Antibody variants against a Myxococcaceae carrier domain-containing protein

Target sequence: MNTDEVRTRLIEVLREFLPRVAPDEPVEMARPCNEMGLDSMNAINLMLALEGAFEISFPDALLTAETFHSPASLETIVHQLRGAAQ

Starting antibody Fv: VH: EVQLVESGGGLVKPGGSLRLSCAASGFTFSDYYMHWVRQTPEKRLEWVATINQLGSFSYFPDSVKGRFTISRDNAKNSLYLQMNSLRAEDTAVYYCARNGKDDNGIRSYSMDVWGQGTTVTVSS VL: DIVMTQTPLSLSVTPGQPASISCKSSQRVRQFFGKSFLNWYLQKPGQSPQLLIYYASSRYSGVPDRFSGSGSGTDFTLKISRVEAEDVGVYYCMQARPFIFTFGGGTKVEIK

Co-folded model of the target and the binder:
């Protein structure tokens, strides 16, 4: 899976968890997820959804505010975890 | 009352196609992930597909990936399974199931409500 | 591929006596904040499966407290403290690594 394919899939998963982003509005990769409506309860659900979507496992050490800060920070972690799982 | 009702099962020849439907009532359908699970004649339970709340992403085991498609229409409270290139081993009772949530609203990744099932028979 | 193995395959129990069903996973079951993604289901004769236990030990709403789940890692147990006639059926465990779900082969519980 190339970089564009990872980003596309990540955005498809993320939209469910960013209620302040309209369905036709682009997801801004650098914008804080909390400004797009991600709360701490739904961050857990998002992590679990990403595990399923990318067939990865988040180590507990990566369950931090920095990891969930923005779509870009999540994309970086997804790339790291996909590389380790292969 | 929370209820799921499957339909569309039947007899089909190998290589054929079939579309299953699941009608949901008694809950806010668009708030839940949904699953299809099948039970073989040997009574084994096998997960078949999962779809998220928006229908924007779906998940499949390798055994059906590329042959089955899951979709939902939240305006009609309906879930669908399109099954193509059917094989004898796809013969089963097919259930739709709702993904459960814990007391904190976190998805528990459980199947807390099941329909009655619809039978698919794939035979020459 | 993860394999879920249940023992025994069948169990005959005198009413009022305890029952214990084992579920073993070929790989560690996903755990998050101390919660294992391991479910137990009961399928009564002629019915659809119904959820009994999620997170390995949490009873689903309306499930009697005679049902209890325990375990972690690869080894999980469902216990029924006093079996009643309504508990007859096939019990299935399921690991739930979102979104890869694997059921055990089932354990049939009968009253003798």

The site on this carrier domain-containing protein is mostly helical. One stretch presents Glu12, Arg15, Glu16 and Phe17. Another presents the nonpolar Met41, Ile44, Met47 and Leu48, alongside Asn45 and Glu51.

Antibody residues carry H: for the heavy chain or L: for the light chain, and target residues have no prefix. Numbering is sequential along each chain. All structures and binding outcomes here are computed, and none has been tested by experiment. Each variant is made from the best design so far, called the baseline, and compared with it.

Is the variant with H:Tyr33→Trp and H:Gly105→Arg a gain, a loss or neutral for predicted binding?

Prediction: A large loss. In the baseline, H:Tyr33 of CDR-H1 lies against Glu16 and hydrogen-bonds to it, while H:Gly105 of CDR-H3 grazes Asn45. The variant cannot be placed reliably on the target. Both replacements add bulk, so crowding is plausible, but neither can be blamed individually.

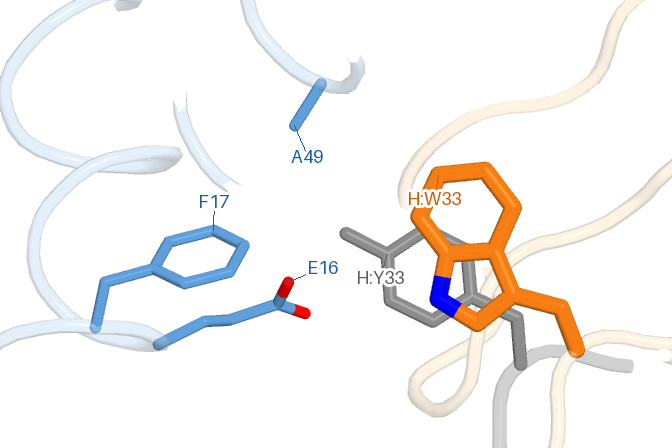
H:Tyr33→Trp near Glu16, Phe17 and Ala49, with the old side chain gray, the new one orange and target residues blue. Dashes in these pictures mark polar contacts in a single prediction; only those that persist from model to model count as bonds in the text.

Is the L:Phe32→Leu variant predicted to be a stronger binder than the baseline?

Prediction: Yes, stronger. Phenylalanine at this CDR-L1 position touches Ile44, Met47 and Leu63, whereas leucine settles against Met47 and Leu48. The contact stays nonpolar, and the smaller, branched side chain may fit the helix surface better. This variant becomes the baseline.

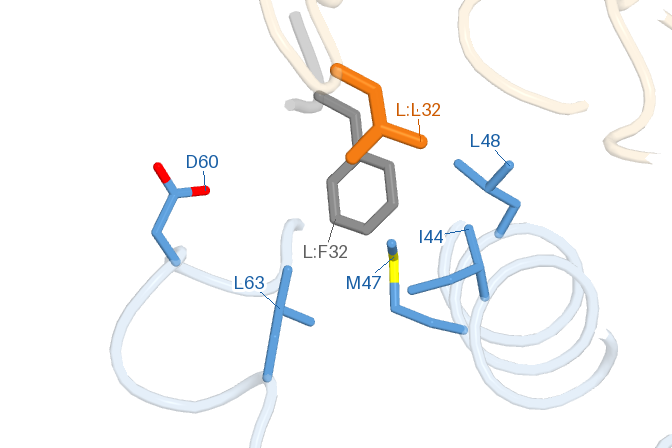
L:Phe32→Leu with Ile44, Met47, Leu48, Asp60 and Leu63 of the target.

Does combining H:Asn52→Lys with L:Pro98→Leu sacrifice predicted binding strength?

Prediction: Yes, a great deal of it. H:Asn52 of CDR-H2 hydrogen-bonds to Glu16 in the baseline, and L:Pro98 of CDR-L3 rests on Leu48. With both replaced, no dependable bound arrangement emerges. Lysine might seem to suit a nearby glutamate, but it is much longer than asparagine, and removing proline can alter a loop. This pair cannot separate those possibilities.

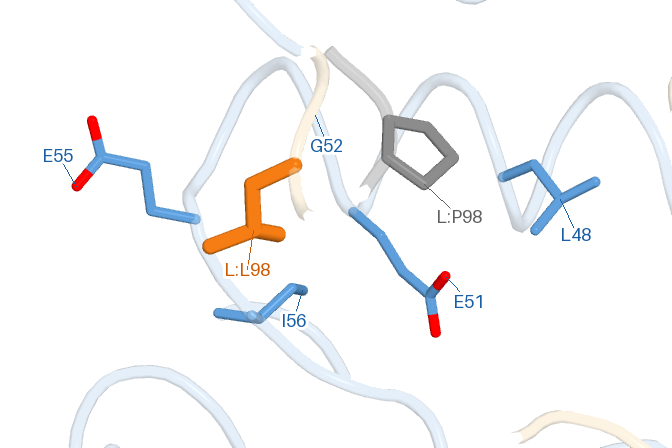
L:Pro98→Leu with Leu48, Glu51, Gly52, Glu55 and Ile56 of the target.

How does the H:Ile106→Val variant compare with the baseline in modelled affinity?

Prediction: It matches the baseline closely. Either side chain at this CDR-H3 position contacts Ile44. Valine keeps the branched, nonpolar shape, so isoleucine's extra carbon appears to add little. The baseline keeps isoleucine.

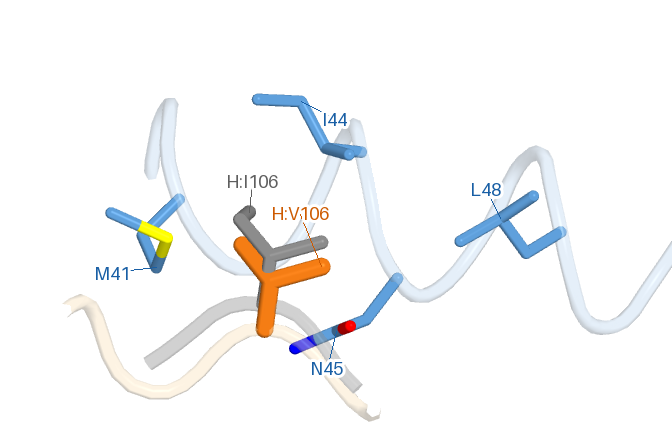
H:Ile106→Val with Met41, Ile44, Asn45 and Leu48 of the target.

Do H:Tyr33→Ala and H:Asn52→Asp together do anything to predicted binding?

Prediction: Yes, they weaken it greatly. Both original residues hydrogen-bond to Glu16, and the variant has no trustworthy placement. Alanine removes the ring and its hydroxyl, while aspartate swaps a hydrogen-bond donor for a negative charge beside an acidic residue. Either change, or both, could be responsible.

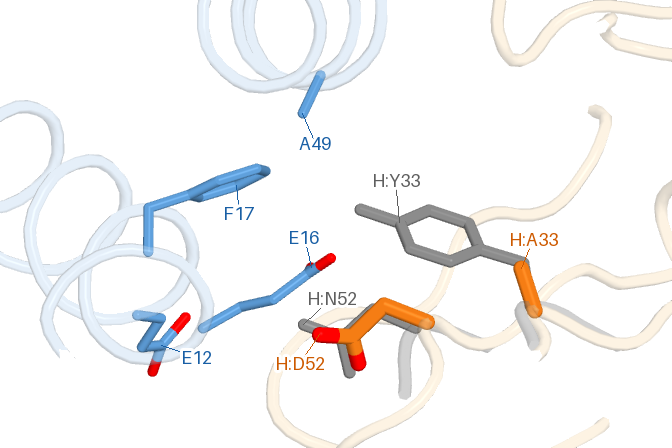
H:Tyr33→Ala and H:Asn52→Asp laid onto the earlier design's pose, near Glu12, Glu16, Phe17 and Ala49.

Is L:Arg30→Ser a gain, a loss or neutral for computed binding?

Prediction: A large loss. L:Arg30 of CDR-L1 forms a salt bridge with Glu51. Serine is short and uncharged, and with it the antibody finds no well-defined position on the target. The charge pair probably helps anchor the light chain.

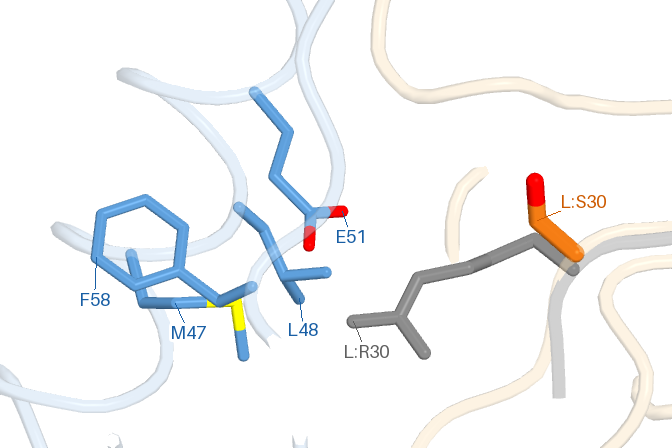
L:Arg30→Ser laid onto the earlier design's pose, near Met47, Leu48, Glu51 and Phe58.

Is the L:Arg30→Asn variant expected to bind more strongly than the baseline?

Prediction: No, far more weakly. Asparagine can donate hydrogen bonds but cannot reproduce the salt bridge to Glu51, and the bound arrangement is again uncertain. Together with serine, it suggests that polarity alone cannot stand in for arginine's charge and reach.

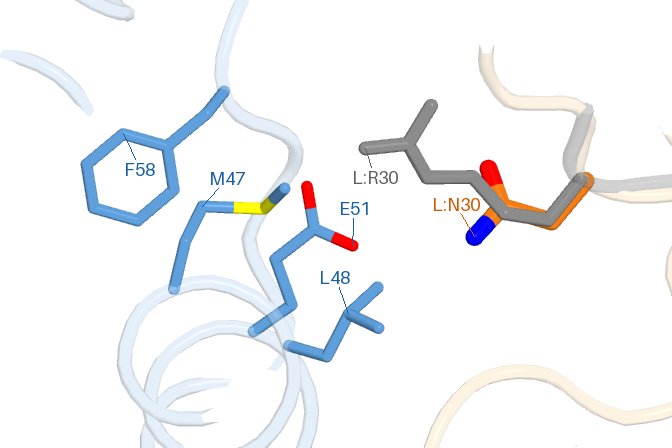
L:Arg30→Asn laid onto the earlier design's pose, near Met47, Leu48, Glu51 and Phe58.

Does pairing H:Gln53→Arg with H:Arg107→Tyr sacrifice modelled binding strength?

Prediction: No, strength improves. In CDR-H2, H:Gln53 simply leans on Glu16. Arginine keeps that contact and adds a salt bridge to Glu16 and a hydrogen bond to its backbone. In CDR-H3, H:Tyr107 trades the old arginine's salt bridge with Glu16 for a hydrogen bond, gains contact with Phe17, and retains the packing and backbone hydrogen bond with Asn45. Nearby, H:Asn52 loses its hydrogen bond to Glu16.

In effect, Glu16 receives its positive partner from another loop while an aromatic ring meets Phe17. The improvement belongs to the pair, and both replacements enter the baseline.

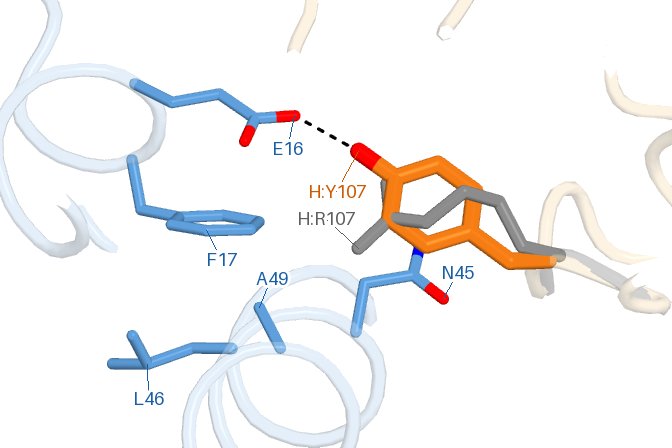
H:Arg107→Tyr with Glu16, Phe17, Asn45, Leu46 and Ala49 of the target.

How does L:Pro98→Leu alone compare with the baseline in predicted affinity?

Prediction: The two are about level. Proline touches Leu48, while leucine lies against Glu51 and Glu55 instead. This tolerance points toward H:Asn52→Lys as the trouble in the earlier pair, although the baseline has since changed. Proline stays.

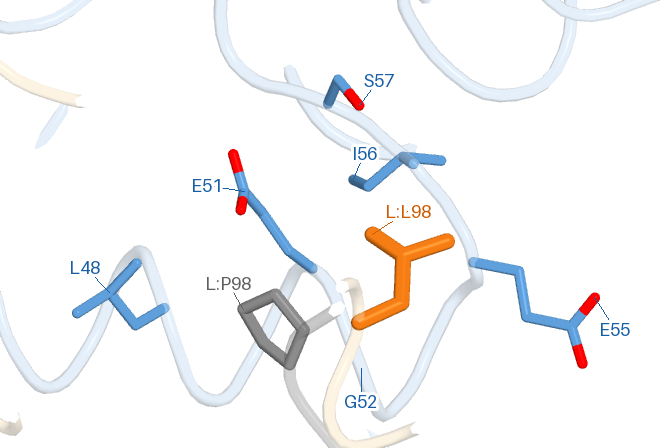
L:Pro98→Leu with Leu48, Glu51, Gly52, Glu55, Ile56 and Ser57 of the target.

Does H:Leu54→Lys do anything to computed binding?

Prediction: Not really, it is neutral. Leucine in CDR-H2 contacts Arg15 and Glu16. Lysine stays against Glu16 and hydrogen-bonds to the backbone of Arg15, without forming a salt bridge. Meanwhile, H:Asn52 gains packing and a hydrogen bond with Glu16 as H:Tyr107 loses its own bond there. The exchanges seem to cancel, and leucine is retained.

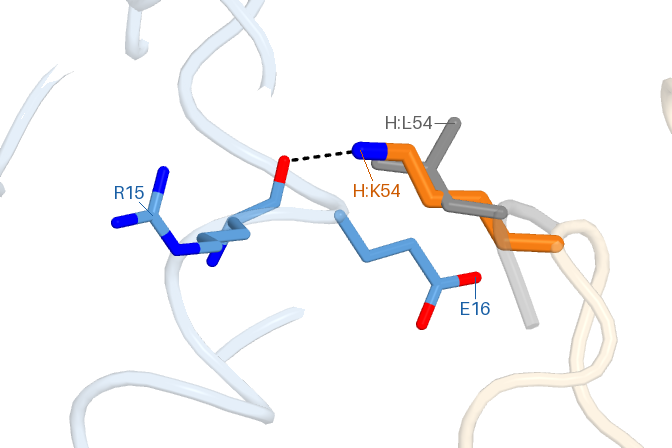
H:Leu54→Lys with Arg15 and Glu16 of the target.

Does H:Tyr33→His count as a gain, a loss or neutral for predicted binding?

Prediction: A loss. Tyrosine presses against Glu16 and hydrogen-bonds to it, but the smaller, more polar histidine hardly reaches it. H:Asn52 recovers a hydrogen bond to Glu16, apparently without making up the difference.

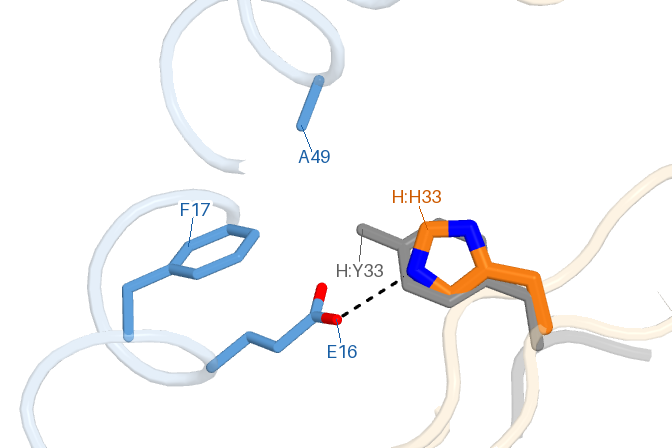
H:Tyr33→His with Glu16, Phe17 and Ala49 of the target.

Is the L:Ser58→Asn variant modelled as a stronger binder than the baseline?

Prediction: No, equivalent. Neither residue at this CDR-L2 position makes lasting contact with the target, which probably explains the indifference. The replacement is not carried forward.

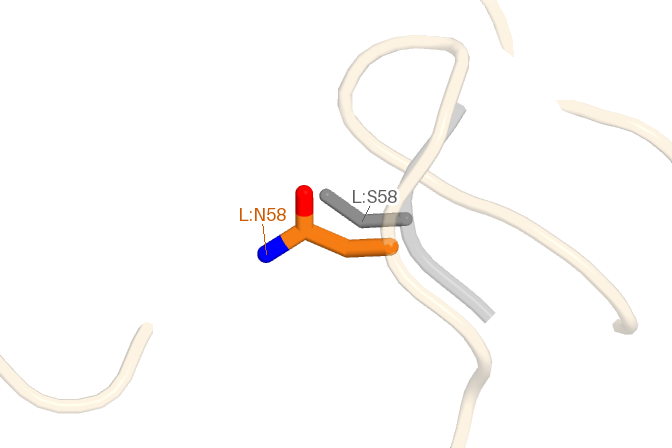
L:Ser58→Asn, with no target residue close enough to be drawn.

Does H:Tyr33→Leu sacrifice expected binding strength?

Prediction: No, strength is preserved. Leucine loses tyrosine's hydrogen bond and only brushes Glu16, while H:Asn52 gains contact with that residue. The bond is therefore dispensable here, and its loss cannot by itself explain the histidine result. Nonpolar bulk may matter, though the contacts do not settle this. Tyrosine remains in the baseline.

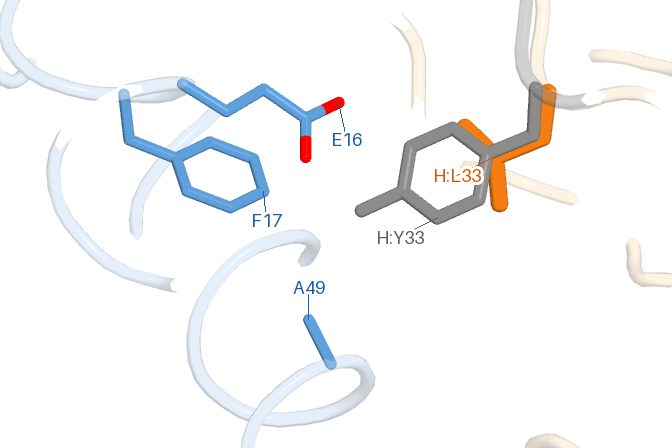
H:Tyr33→Leu with Glu16, Phe17 and Ala49 of the target.

How does the H:Arg53→Tyr variant compare with the baseline in computed affinity?

Prediction: It falls far short. Tyrosine still lies against Glu16 and hydrogen-bonds to its backbone, but the salt bridge disappears. H:Tyr59 also loses contact with Gly52. Since the other contacts at H:53 survive, the missing positive charge is a likely cause.

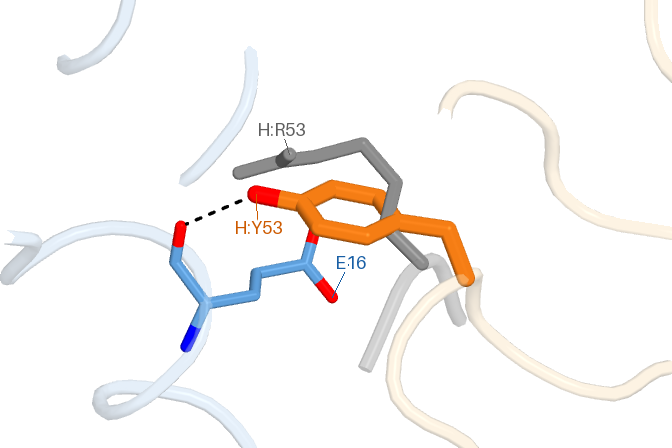
H:Arg53→Tyr with Glu16 of the target.

Does H:Arg53→His have any effect on predicted binding?

Prediction: Yes, it weakens it. Histidine touches Glu16 and hydrogen-bonds to it, and H:Asn52 gains a bond there too, but arginine's salt bridge and its bond to the target backbone are gone. Histidine is mostly uncharged at neutral pH, so this again suggests that hydrogen bonds do not fully replace the charge pair. Arginine stays.

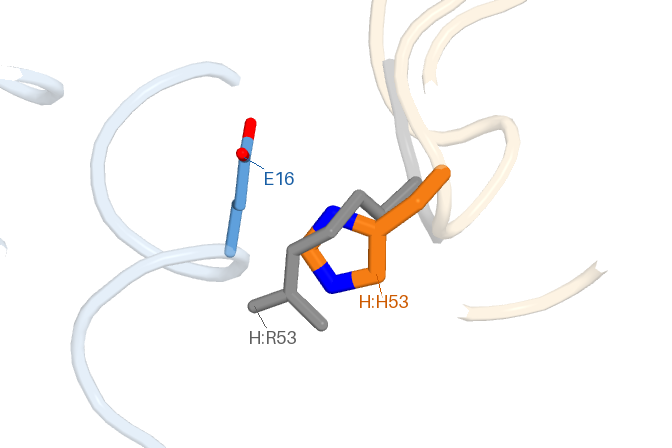
H:Arg53→His with Glu16 of the target.

Is L:Phe37→Tyr a gain, a loss or neutral for modelled binding?

Prediction: A gain. Both rings at this CDR-L1 position sit against Leu48, and the added hydroxyl shows no hydrogen bond to the target. The contacts leave the improvement unexplained. This variant becomes the baseline.

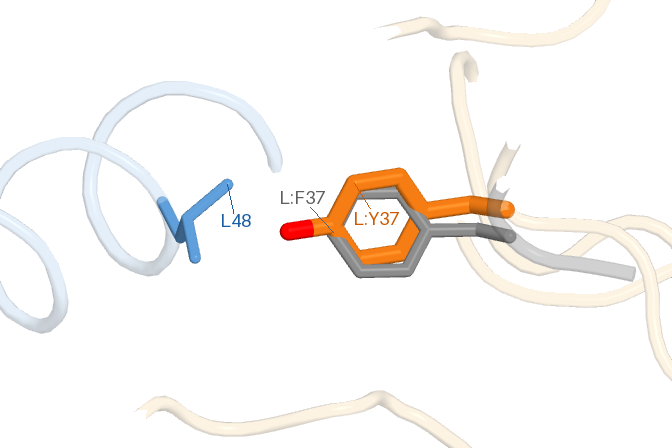
L:Phe37→Tyr with Leu48 of the target.

Is the H:Ile106→Phe variant predicted to bind more strongly than the baseline?

Prediction: No, more weakly. Both side chains contact Met41 and Ile44, so no lost partner accounts for the decline. Given that valine is tolerated, this patch may suit a compact, branched side chain better than a broad ring.

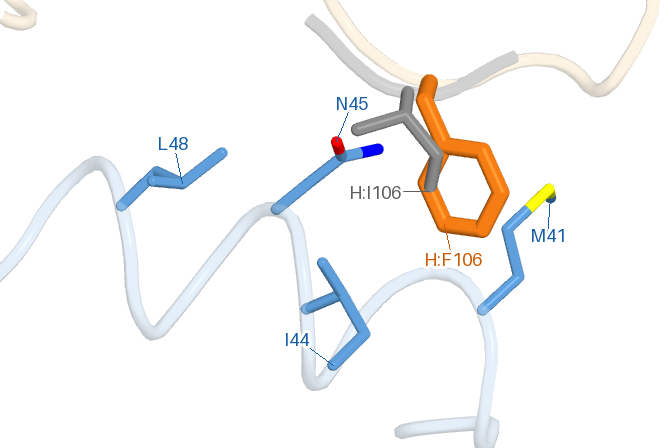
H:Ile106→Phe with Met41, Ile44, Asn45 and Leu48 of the target.

The best design overall carries H:Gln53→Arg, H:Arg107→Tyr, L:Phe32→Leu and L:Phe37→Tyr. It is predicted to bind far better than the starting antibody, and its interface is modelled with confidence.

Final sequence: VH: EVQLVESGGGLVKPGGSLRLSCAASGFTFSDYYMHWVRQTPEKRLEWVATINRLGSFSYFPDSVKGRFTISRDNAKNSLYLQMNSLRAEDTAVYYCARNGKDDNGIYSYSMDVWGQGTTVTVSS VL: DIVMTQTPLSLSVTPGQPASISCKSSQRVRQLFGKSYLNWYLQKPGQSPQLLIYYASSRYSGVPDRFSGSGSGTDFTLKISRVEAEDVGVYYCMQARPFIFTFGGGTKVEIK

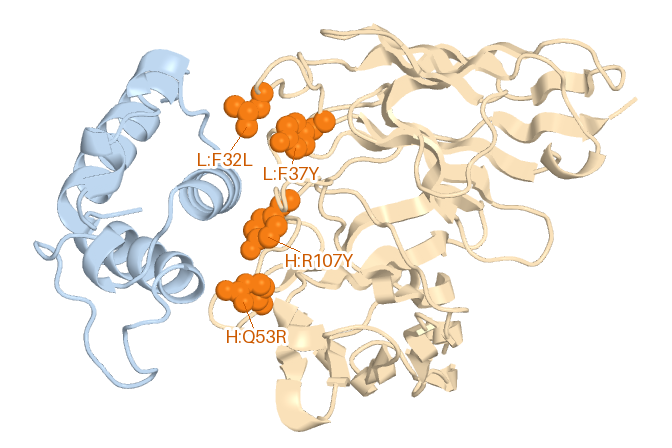
The whole final complex, with the target pale blue, the antibody pale orange and side chains that differ from the start as orange spheres.

The predictions favor a binder that meets both Glu16 and Glu51 with long, positively charged side chains. Arginine at H:53 serves Glu16, and arginine at L:30 serves Glu51, joined in the final design by L:Arg97. Around Glu16, they favor tyrosine at H:107 in combination with H:Arg53, and tyrosine or leucine at H:33.

Along the nonpolar stretch from Met41 to Leu48, they favor isoleucine or valine at H:106, leucine at L:32 and tyrosine at L:37. H:Phe57, H:Tyr59, H:Tyr109 and L:Phe33 supply further aromatic contacts, although no variant tests them.

The predictions argue against uncharged replacements for H:Arg53 or L:Arg30, histidine at H:33, and phenylalanine at H:106 or L:32. Lysine or aspartate at H:52, tryptophan or alanine at H:33, and arginine at H:105 also call for caution, though the evidence against them comes only from paired replacements.